# Side-chain changes in a minibinder against a bacterial endonuclease

A binder that covers a mixed protein surface has to bury nonpolar side chains without leaving the neighbouring charges and hydrogen-bonding groups stripped of water and unpaired. The site examined here, on an endonuclease from the Rhizobium/Agrobacterium group, posed this problem, since its aliphatic and aromatic residues lay among acidic and basic ones.

The target sequence was: MTGFVYMMSDKPRGVIYTGVTSDLHGRIWEHRNEIHKGFTQKYRAKNLVWFENHPNIVLAIQREKSLKRYMREWKIKLIEELNPTWIDLYERIDEIENVYRPHPNTREWNDYN

The starting design was a helical minibinder of 67 residues: DSLTDKEVLRILESLKDDDPDDHFSIKSYSSILIKDGKADVLKDYVEKAGFDPKLAKKILDFTEKNQ

Backbone model:
């Protein structure tokens, strides 16, 4: 089961929501079509601004947990390396491949290699 | 392409630490287990493993609707 880590935002350098899924198209559709539910939505981010391909969902979950602990500026750096203008990538999911490459000679590298 | 017992446990542990108000995250982890035929394993773990009551209710409600 392949996995995707992704980031949603409302505008360039806006709020950042980090998530994981085995079905990127379906999950982003859900984000885009969520109507106001309950009292408070912490994030109203409808734009897919970044995603990362992983060989399986468990490795993607591990990466997502790590990214949720990142400082905001590190998340912005990841986004701008792939998507400098923060455009919505939803229509380009099949055109983009952003494969996670862990640092060589780490335990994480061996899981991917 | 079935999840191993180790992989199932890792997903369950990640779900236990989840934010009760992050419904997309709860849905993501729960749906992975449900699609793999692990809905009963998920329900049993949530009931026995000391989950936050708010989080547990949301997981169990989601699982009942989607198994």
């Amino acid at each position: 089961m392949t996995g995707f880590v992704y980031m949603m935002s409302d505008k360039p350098r806006g709020v950042i929501y980090t998530g994981v899924t085995s079905d990127l198209h379906g999950r982003i559709w859900e984000h885009r079509n969520e109507i106001h539910k309950g009292f408070t939505q912490k994030y109203r981010a409808k734009n897919l601004v970044w995603f990362e391909n992983h060989p399986n969902i468990v490795l993607a979950i591990q990466r997502e947990k790590s990214l949720k602990r990142y400082m905001r500026e590190w998340k912005i750096k990841l986004i701008e390396e792939l998507n400098p203008t923060w455009i919505d990538l939803y229509e380009r999911i099949d055109e983009i491949e952003n494969v996670y490459r862990p640092h060589p000679n780490t335990r994480e590298w061996n899981d991917y290699n | 392409d079935s999840l191993t017992d180790k992989e199932v446990l890792r997903i369950l542990e990640s779900l236990k630490d989840d934010d009760p108000d992050d419904h997309f995250s709860i849905k993501s982890y729960s749906s992975i287990l449900i699609k793999d035929g692990k809905a009963d394993v998920l329900k049993d773990y949530v009931e026995k493993a000391g989950f936050d009551p708010k989080l547990a209710k949301k997981i169990l409600d989601f699982t009942e609707k989607n198994q």

All structures were computed, and every statement about binding rests on a prediction, not a measurement. Each variant was made from, and compared with, the best design so far, called the parent. Changes always refer to the binder.

## E7Q + F24L

E7Q + F24L was predicted to weaken the interface greatly. In the parent, E7 in the first helix lay against target V58. Binder F24, in the second helix, contacted target R27, E30 and H31 and hydrogen-bonded to R27 through its backbone. The variant could not be placed reliably on the target, so no new contacts explained the loss, and neither change could be singled out.

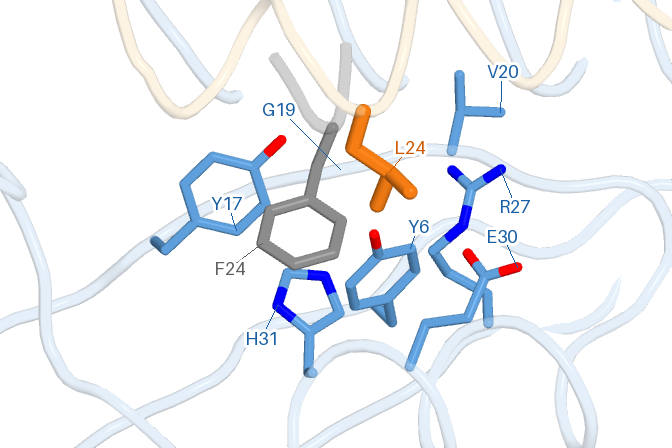
F24L laid onto the parent's pose near target Y17, R27, E30 and H31, with the old side chain gray, the new one orange and target residues blue. Only one of the repeated predictions is pictured each time, with dashes for its possible hydrogen bonds; the description keeps to bonds found in a majority of the models.

## L3W + S14L

L3W + S14L left the binder's modelled hold on the target looser. Binder L3, in a loop, had no consistent partner, whereas tryptophan reached target I57 and V58. In the first helix, leucine replaced the backbone hydrogen bond from S14 to target K65 with packing against I61 and K65. The added nonpolar contact may not have repaid the lost polar one.

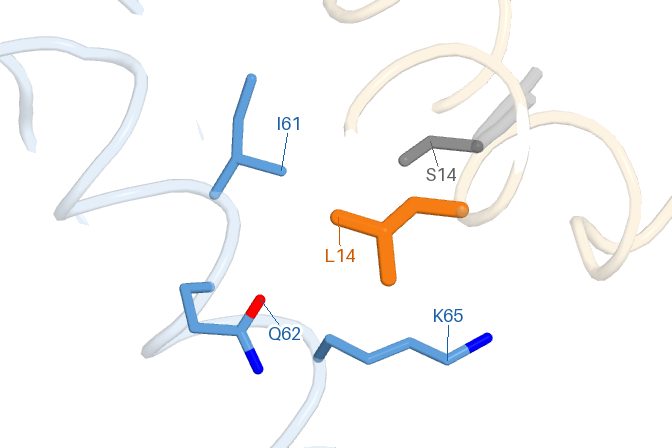
S14L beside target I61, Q62 and K65.

## S14E + Y29F

The S14E + Y29F variant gave a large loss of predicted affinity. Binder Y29, in the second helix, had rested on target V20 and I61 while hydrogen-bonding to E64. Phenylalanine lacks the hydroxyl for that bond, and glutamate added a charge where binder S14 had met target K65. Either could have been costly, but no trustworthy complex emerged to distinguish them.

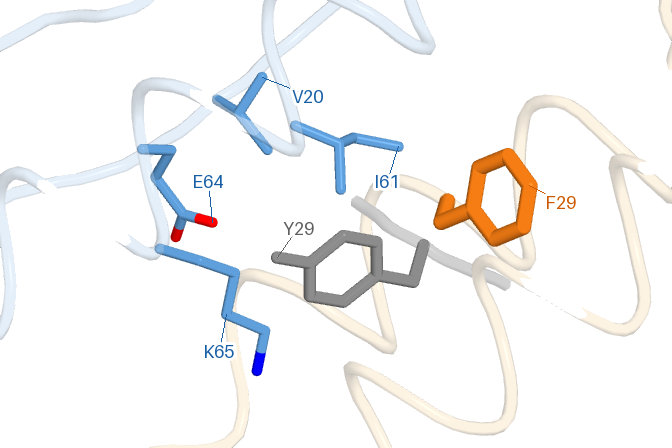
Y29F laid onto the parent's pose among target V20, I61, E64 and K65.

## E7Q + K27E

With E7Q + K27E, the complex was expected to form more readily. Binder Q7 kept the contact with target V58. Reversing the charge at position 27, in the second helix, exchanged a salt bridge to target E30 for one to target R27, while binder D22 lost its bridge to target K68. An acid may have suited the nearby arginine better, although the effect of Q7 was not isolated. Both changes were carried forward.

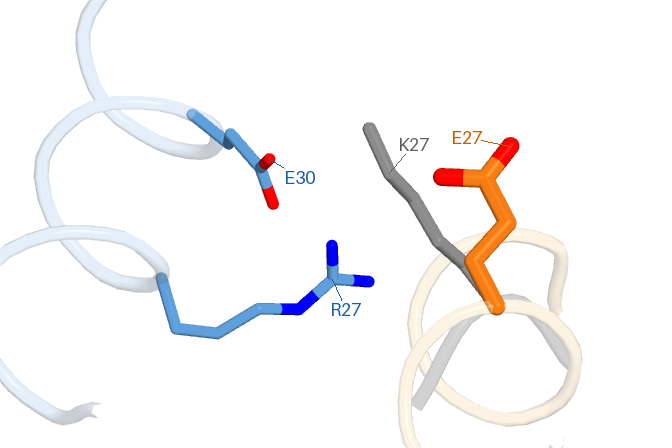
K27E beside target R27 and E30.

## R10Y

For the R10Y variant, predicted affinity fell steeply. Binder R10, in the first helix, had leaned on target V58, and with tyrosine there was no dependable binding arrangement. A rigid ring may have been harder to accommodate than a flexible arginine in this particular parent.

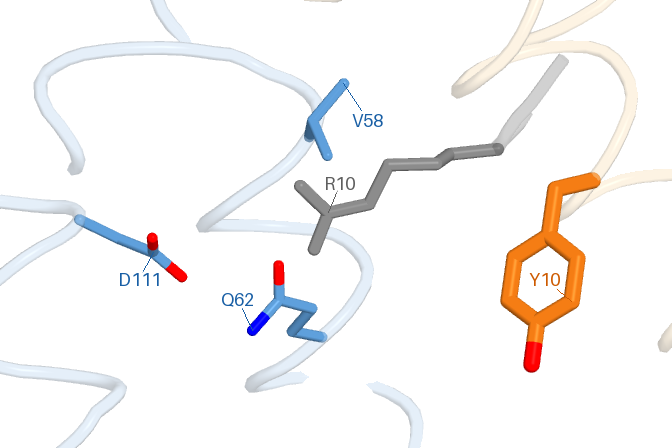
R10Y laid onto the parent's pose near target V58, Q62 and D111.

## H23V

Modelling indicated that H23V weakened the interface severely. Binder H23, early in the second helix, had hydrogen-bonded to target E34 and touched Y43, whereas the variant's position was uncertain. Valine cannot form a side-chain hydrogen bond, and its branched shape is a modest fit for helices, so either property might have contributed.

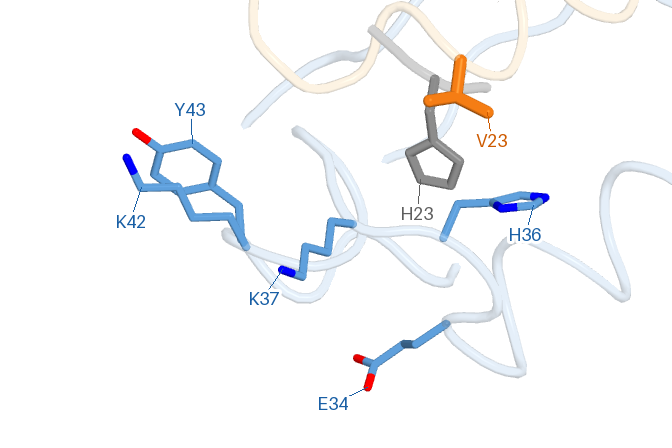
H23V with target E34, H36, K37, K42 and Y43.

## A49S

A49S left the predicted hold much looser than the parent's. Binder A49 lay in a loop without persistent target contact, and the serine variant could not be docked with confidence. The interface contacts did not explain this result.

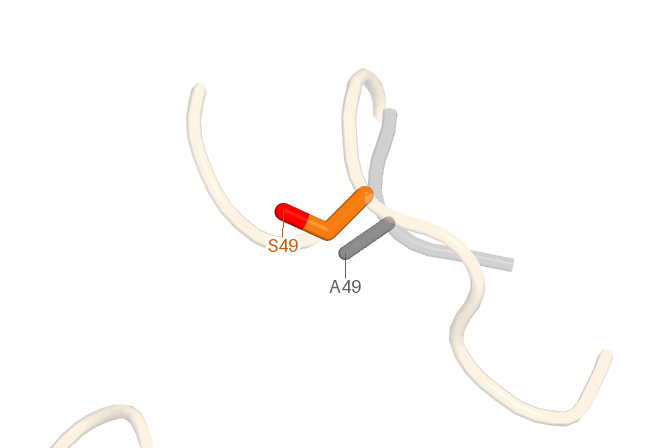
A49S laid onto the parent's pose, with no target residue close enough to be drawn.

## D1N + R10K + H23M + K35A

D1N + R10K + H23M + K35A brought a loss of predicted affinity. Binder position 1 still grazed target M1, and K10 kept the contact with target V58. Methionine at 23 gave up target E34 and Y43 for F39, and alanine at 35 lost a glancing contact with target S22 and D23.

The binder also shifted. Its L3, D22 and F24 gained contacts with target M1, K68 and Y6, respectively, but D22 left target Y17 and S28 lost its hydrogen bond to the backbone of target V20. The lost hydrogen bonds may have outweighed these gains.

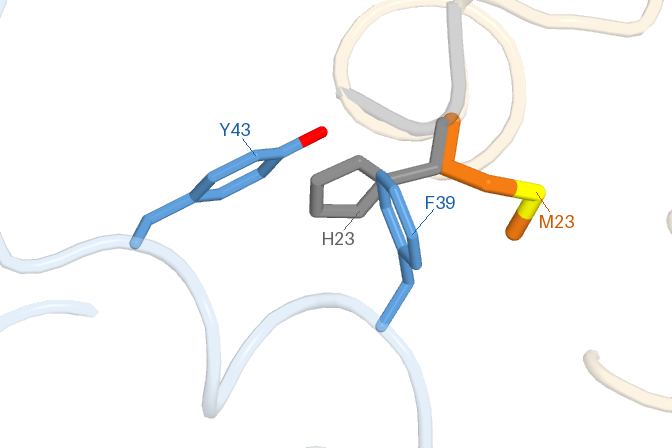
H23M near target F39 and Y43, with the parent laid onto the new pose.

## F24E + A49G

With F24E + A49G, the complex was predicted to form far less readily. The parent's F24 was surrounded by target Y17, R27, E30, H31, E34 and K42, while binder A49 had no regular partner. No reliable structure of the complex was obtained. Replacing the ring with a carboxylate near target acids was plausibly unfavorable, though glycine could also have loosened the binder's loop.

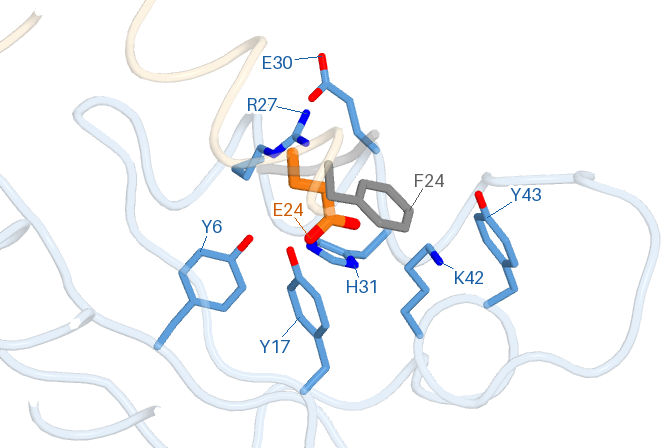
F24E laid onto the parent's pose among target Y17, R27, E30, H31 and K42.

## S14D + D22L + F24Y + I32L

Computed affinity dropped sharply for S14D + D22L + F24Y + I32L. Leucine removed the carboxylate from binder D22, a loop residue that had hydrogen-bonded to target Y17, and tyrosine added a hydroxyl to the closely surrounded ring at 24. Binder S14 had only brushed target I61 and K65, while I32 had rested on target M1 and I57. Without a credible placement, the loss could not be assigned among these changes.

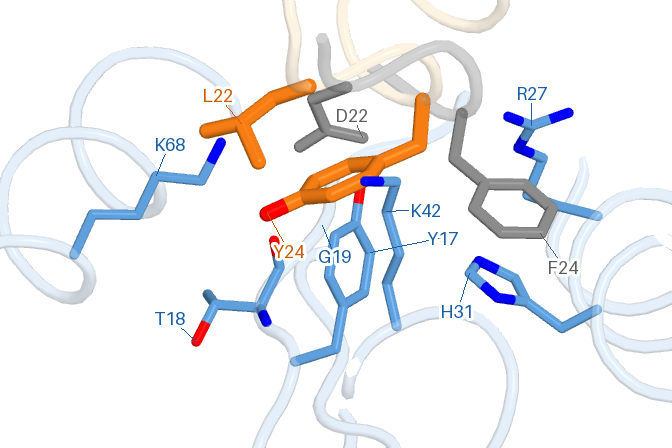
F24Y and D22L laid onto the parent's pose near target Y17, R27, H31 and K68.

## R10Y + D17E + F24L + E47K

R10Y + D17E + F24L + E47K was predicted to strengthen the interface. Where arginine had met only target V58, binder Y10 spread across V58, I61, Q62 and Y112. Binder L24 kept target Y17 and H31, exchanged E30, E34 and K42 for G38 and T40, and made a backbone hydrogen bond to R27. Binder positions 17 and 47 had no lasting target contact before or after.

The binder shifted, bringing its L3 to target M1 and its K6 to target Y112. Binder D22 traded target Y17 for a salt bridge with K68, and I32 left target M1. R10Y had fared badly alone, as had F24L alongside E7Q, so their fit here may have depended on the combination and its altered pose. All four changes were carried forward.

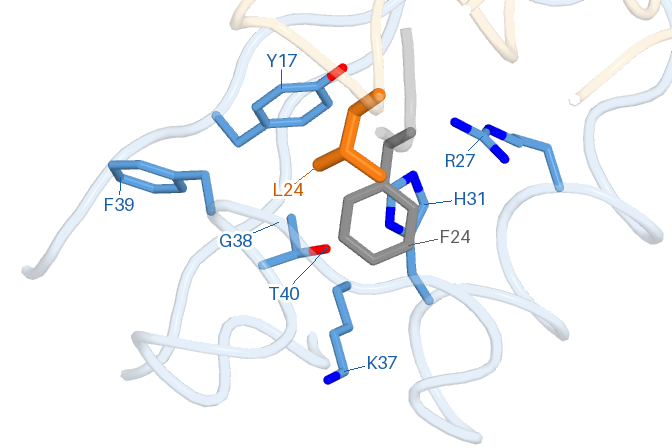
F24L among target Y17, R27, H31, G38, F39 and T40.

## D22E + L24Y

D22E + L24Y made the modelled grip on the target far looser. Glutamate lengthened the binder side chain that had paired with target K68, and tyrosine put a large ring where leucine had fitted among target Y17, H31, G38 and T40. Crowding or a misaligned salt bridge was possible, but the variant's placement was too uncertain to tell.

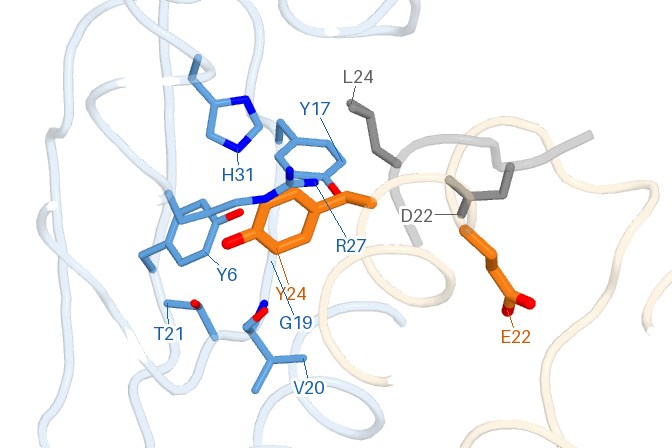
L24Y and D22E laid onto the parent's pose near target Y17, V20, R27 and H31.

## L3I + E27R + S28D + I32V

L3I + E27R + S28D + I32V gave roughly the parent's predicted affinity. Binder I3 and V32 preserved contacts with target M1 and I57, respectively. Binder E27 had formed a salt bridge with target R27 and a hydrogen bond with H36. Arginine instead paired with target E30 and lay against H36 and the like-charged R27.

Aspartate at 28 kept serine's bond to the backbone of target V20, adding hydrogen bonds to target Y6 and Y17 and a salt bridge to R27. Elsewhere, binder K35 gained target D23 and binder D22 lost target K68. Gains and penalties may have cancelled, and the parent was retained.

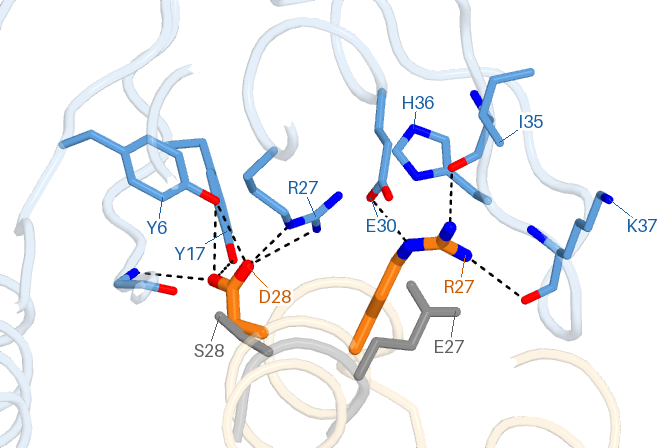
E27R and S28D with target Y6, Y17, V20, R27, E30 and H36.

## L24N + Y29E

A binder carrying L24N + Y29E was expected to form the complex less readily. Asparagine replaced most of leucine's packing with hydrogen bonds to target Y17 and the backbone of T18. Glutamate at 29 gave up tyrosine's contacts with target V20 and I61 and paired with K65, but sat close to the negative charge of E64. Binder D18, S25 and S28 gained contacts with target K65, K68 and V20, respectively, while binder E27 lost its bond to target H36. The new contacts apparently did not offset the repulsion and lost nonpolar burial.

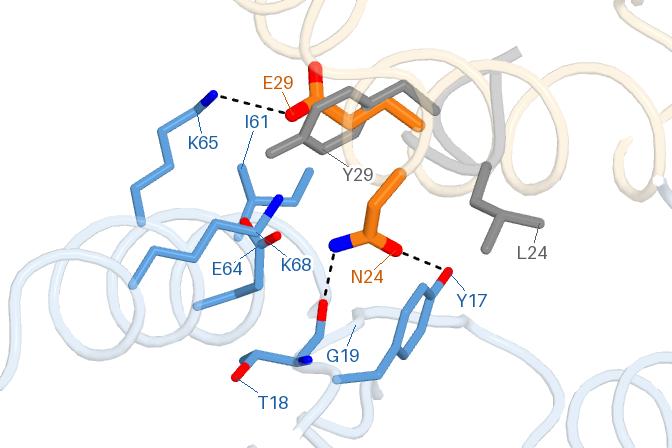
L24N and Y29E near target Y17, T18, I61, E64 and K65.

## F62K

For F62K, predicted affinity fell far below the parent's. Binder F62, in the fourth helix, had no stable target contact, and the variant found no convincing position on the target. Interface contacts offered no explanation, although a charge in place of this ring might have disturbed the binder's own core.

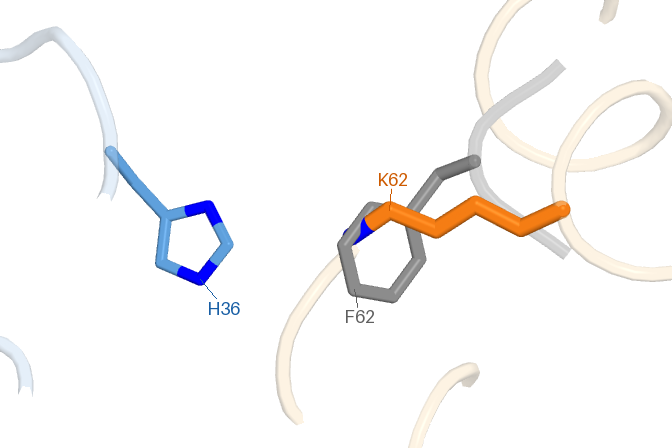
F62K laid onto the parent's pose, with target H36.

## S28A

The computation indicated that S28A strengthened the interface. Binder S28, in the second helix, had hydrogen-bonded to the backbone of target V20, whereas alanine only skimmed V20 and R27. Binder E27 also lost its salt bridge to target R27, so the contacts did not account for the gain. Alanine's preference for helices and lower cost of burial may have helped. The change was kept.

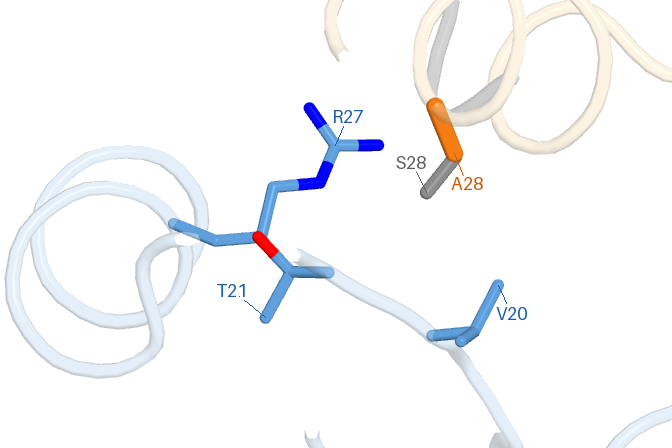
S28A beside target V20, T21 and R27.

## The resulting design and the preferences of the site

The best design carried E7Q + R10Y + D17E + F24L + K27E + S28A + E47K. It was predicted to bind far better than the starting design, and its interface was modelled with confidence.

Its sequence was: DSLTDKQVLYILESLKEDDPDDHLSIEAYSSILIKDGKADVLKDYVKKAGFDPKLAKKILDFTEKNQ

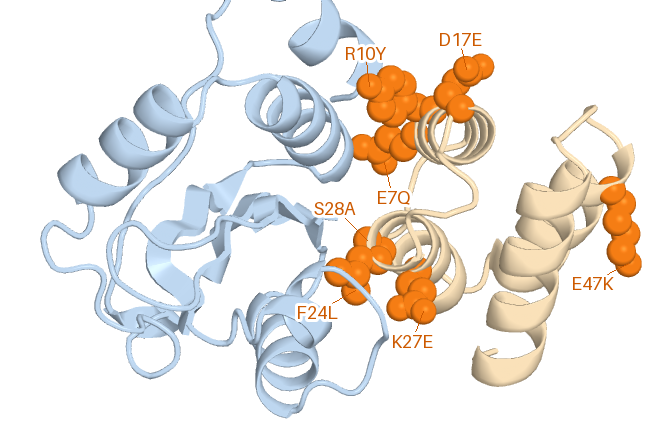
The whole final complex, with the target pale blue, the binder pale orange and side chains that differ from the start as orange spheres.

The predictions favored nonpolar packing from the binder's first two helices, bordered by polar contacts. In the first helix, Q7, Y10 and I11 covered target V58 and I61, while K6, Q7 and Y10 engaged target Y112 and S14 hydrogen-bonded to target K65. In the second, Y29 offered a ring to target V20 and I61 and a hydroxyl to E64, and an aliphatic residue at 32 met target I57. Leucine at 24 fitted among target Y17, H31 and G38 to T40, although it and Y10 were favored only when introduced in the same combination. Alanine was preferred to serine at 28. Around this core, binder E27 hydrogen-bonded to target H36, K35 paired with target D23, and L3 and D36 contacted target M1.

The predictions disfavored variants with glutamate, asparagine or tyrosine at binder position 24, or with replacements of S14, D22 or Y29, though all of these came with other changes. H23V, A49S and F62K were each strongly disfavored alone, which argued for keeping histidine at 23 and for caution even at positions that made no consistent contact with the target.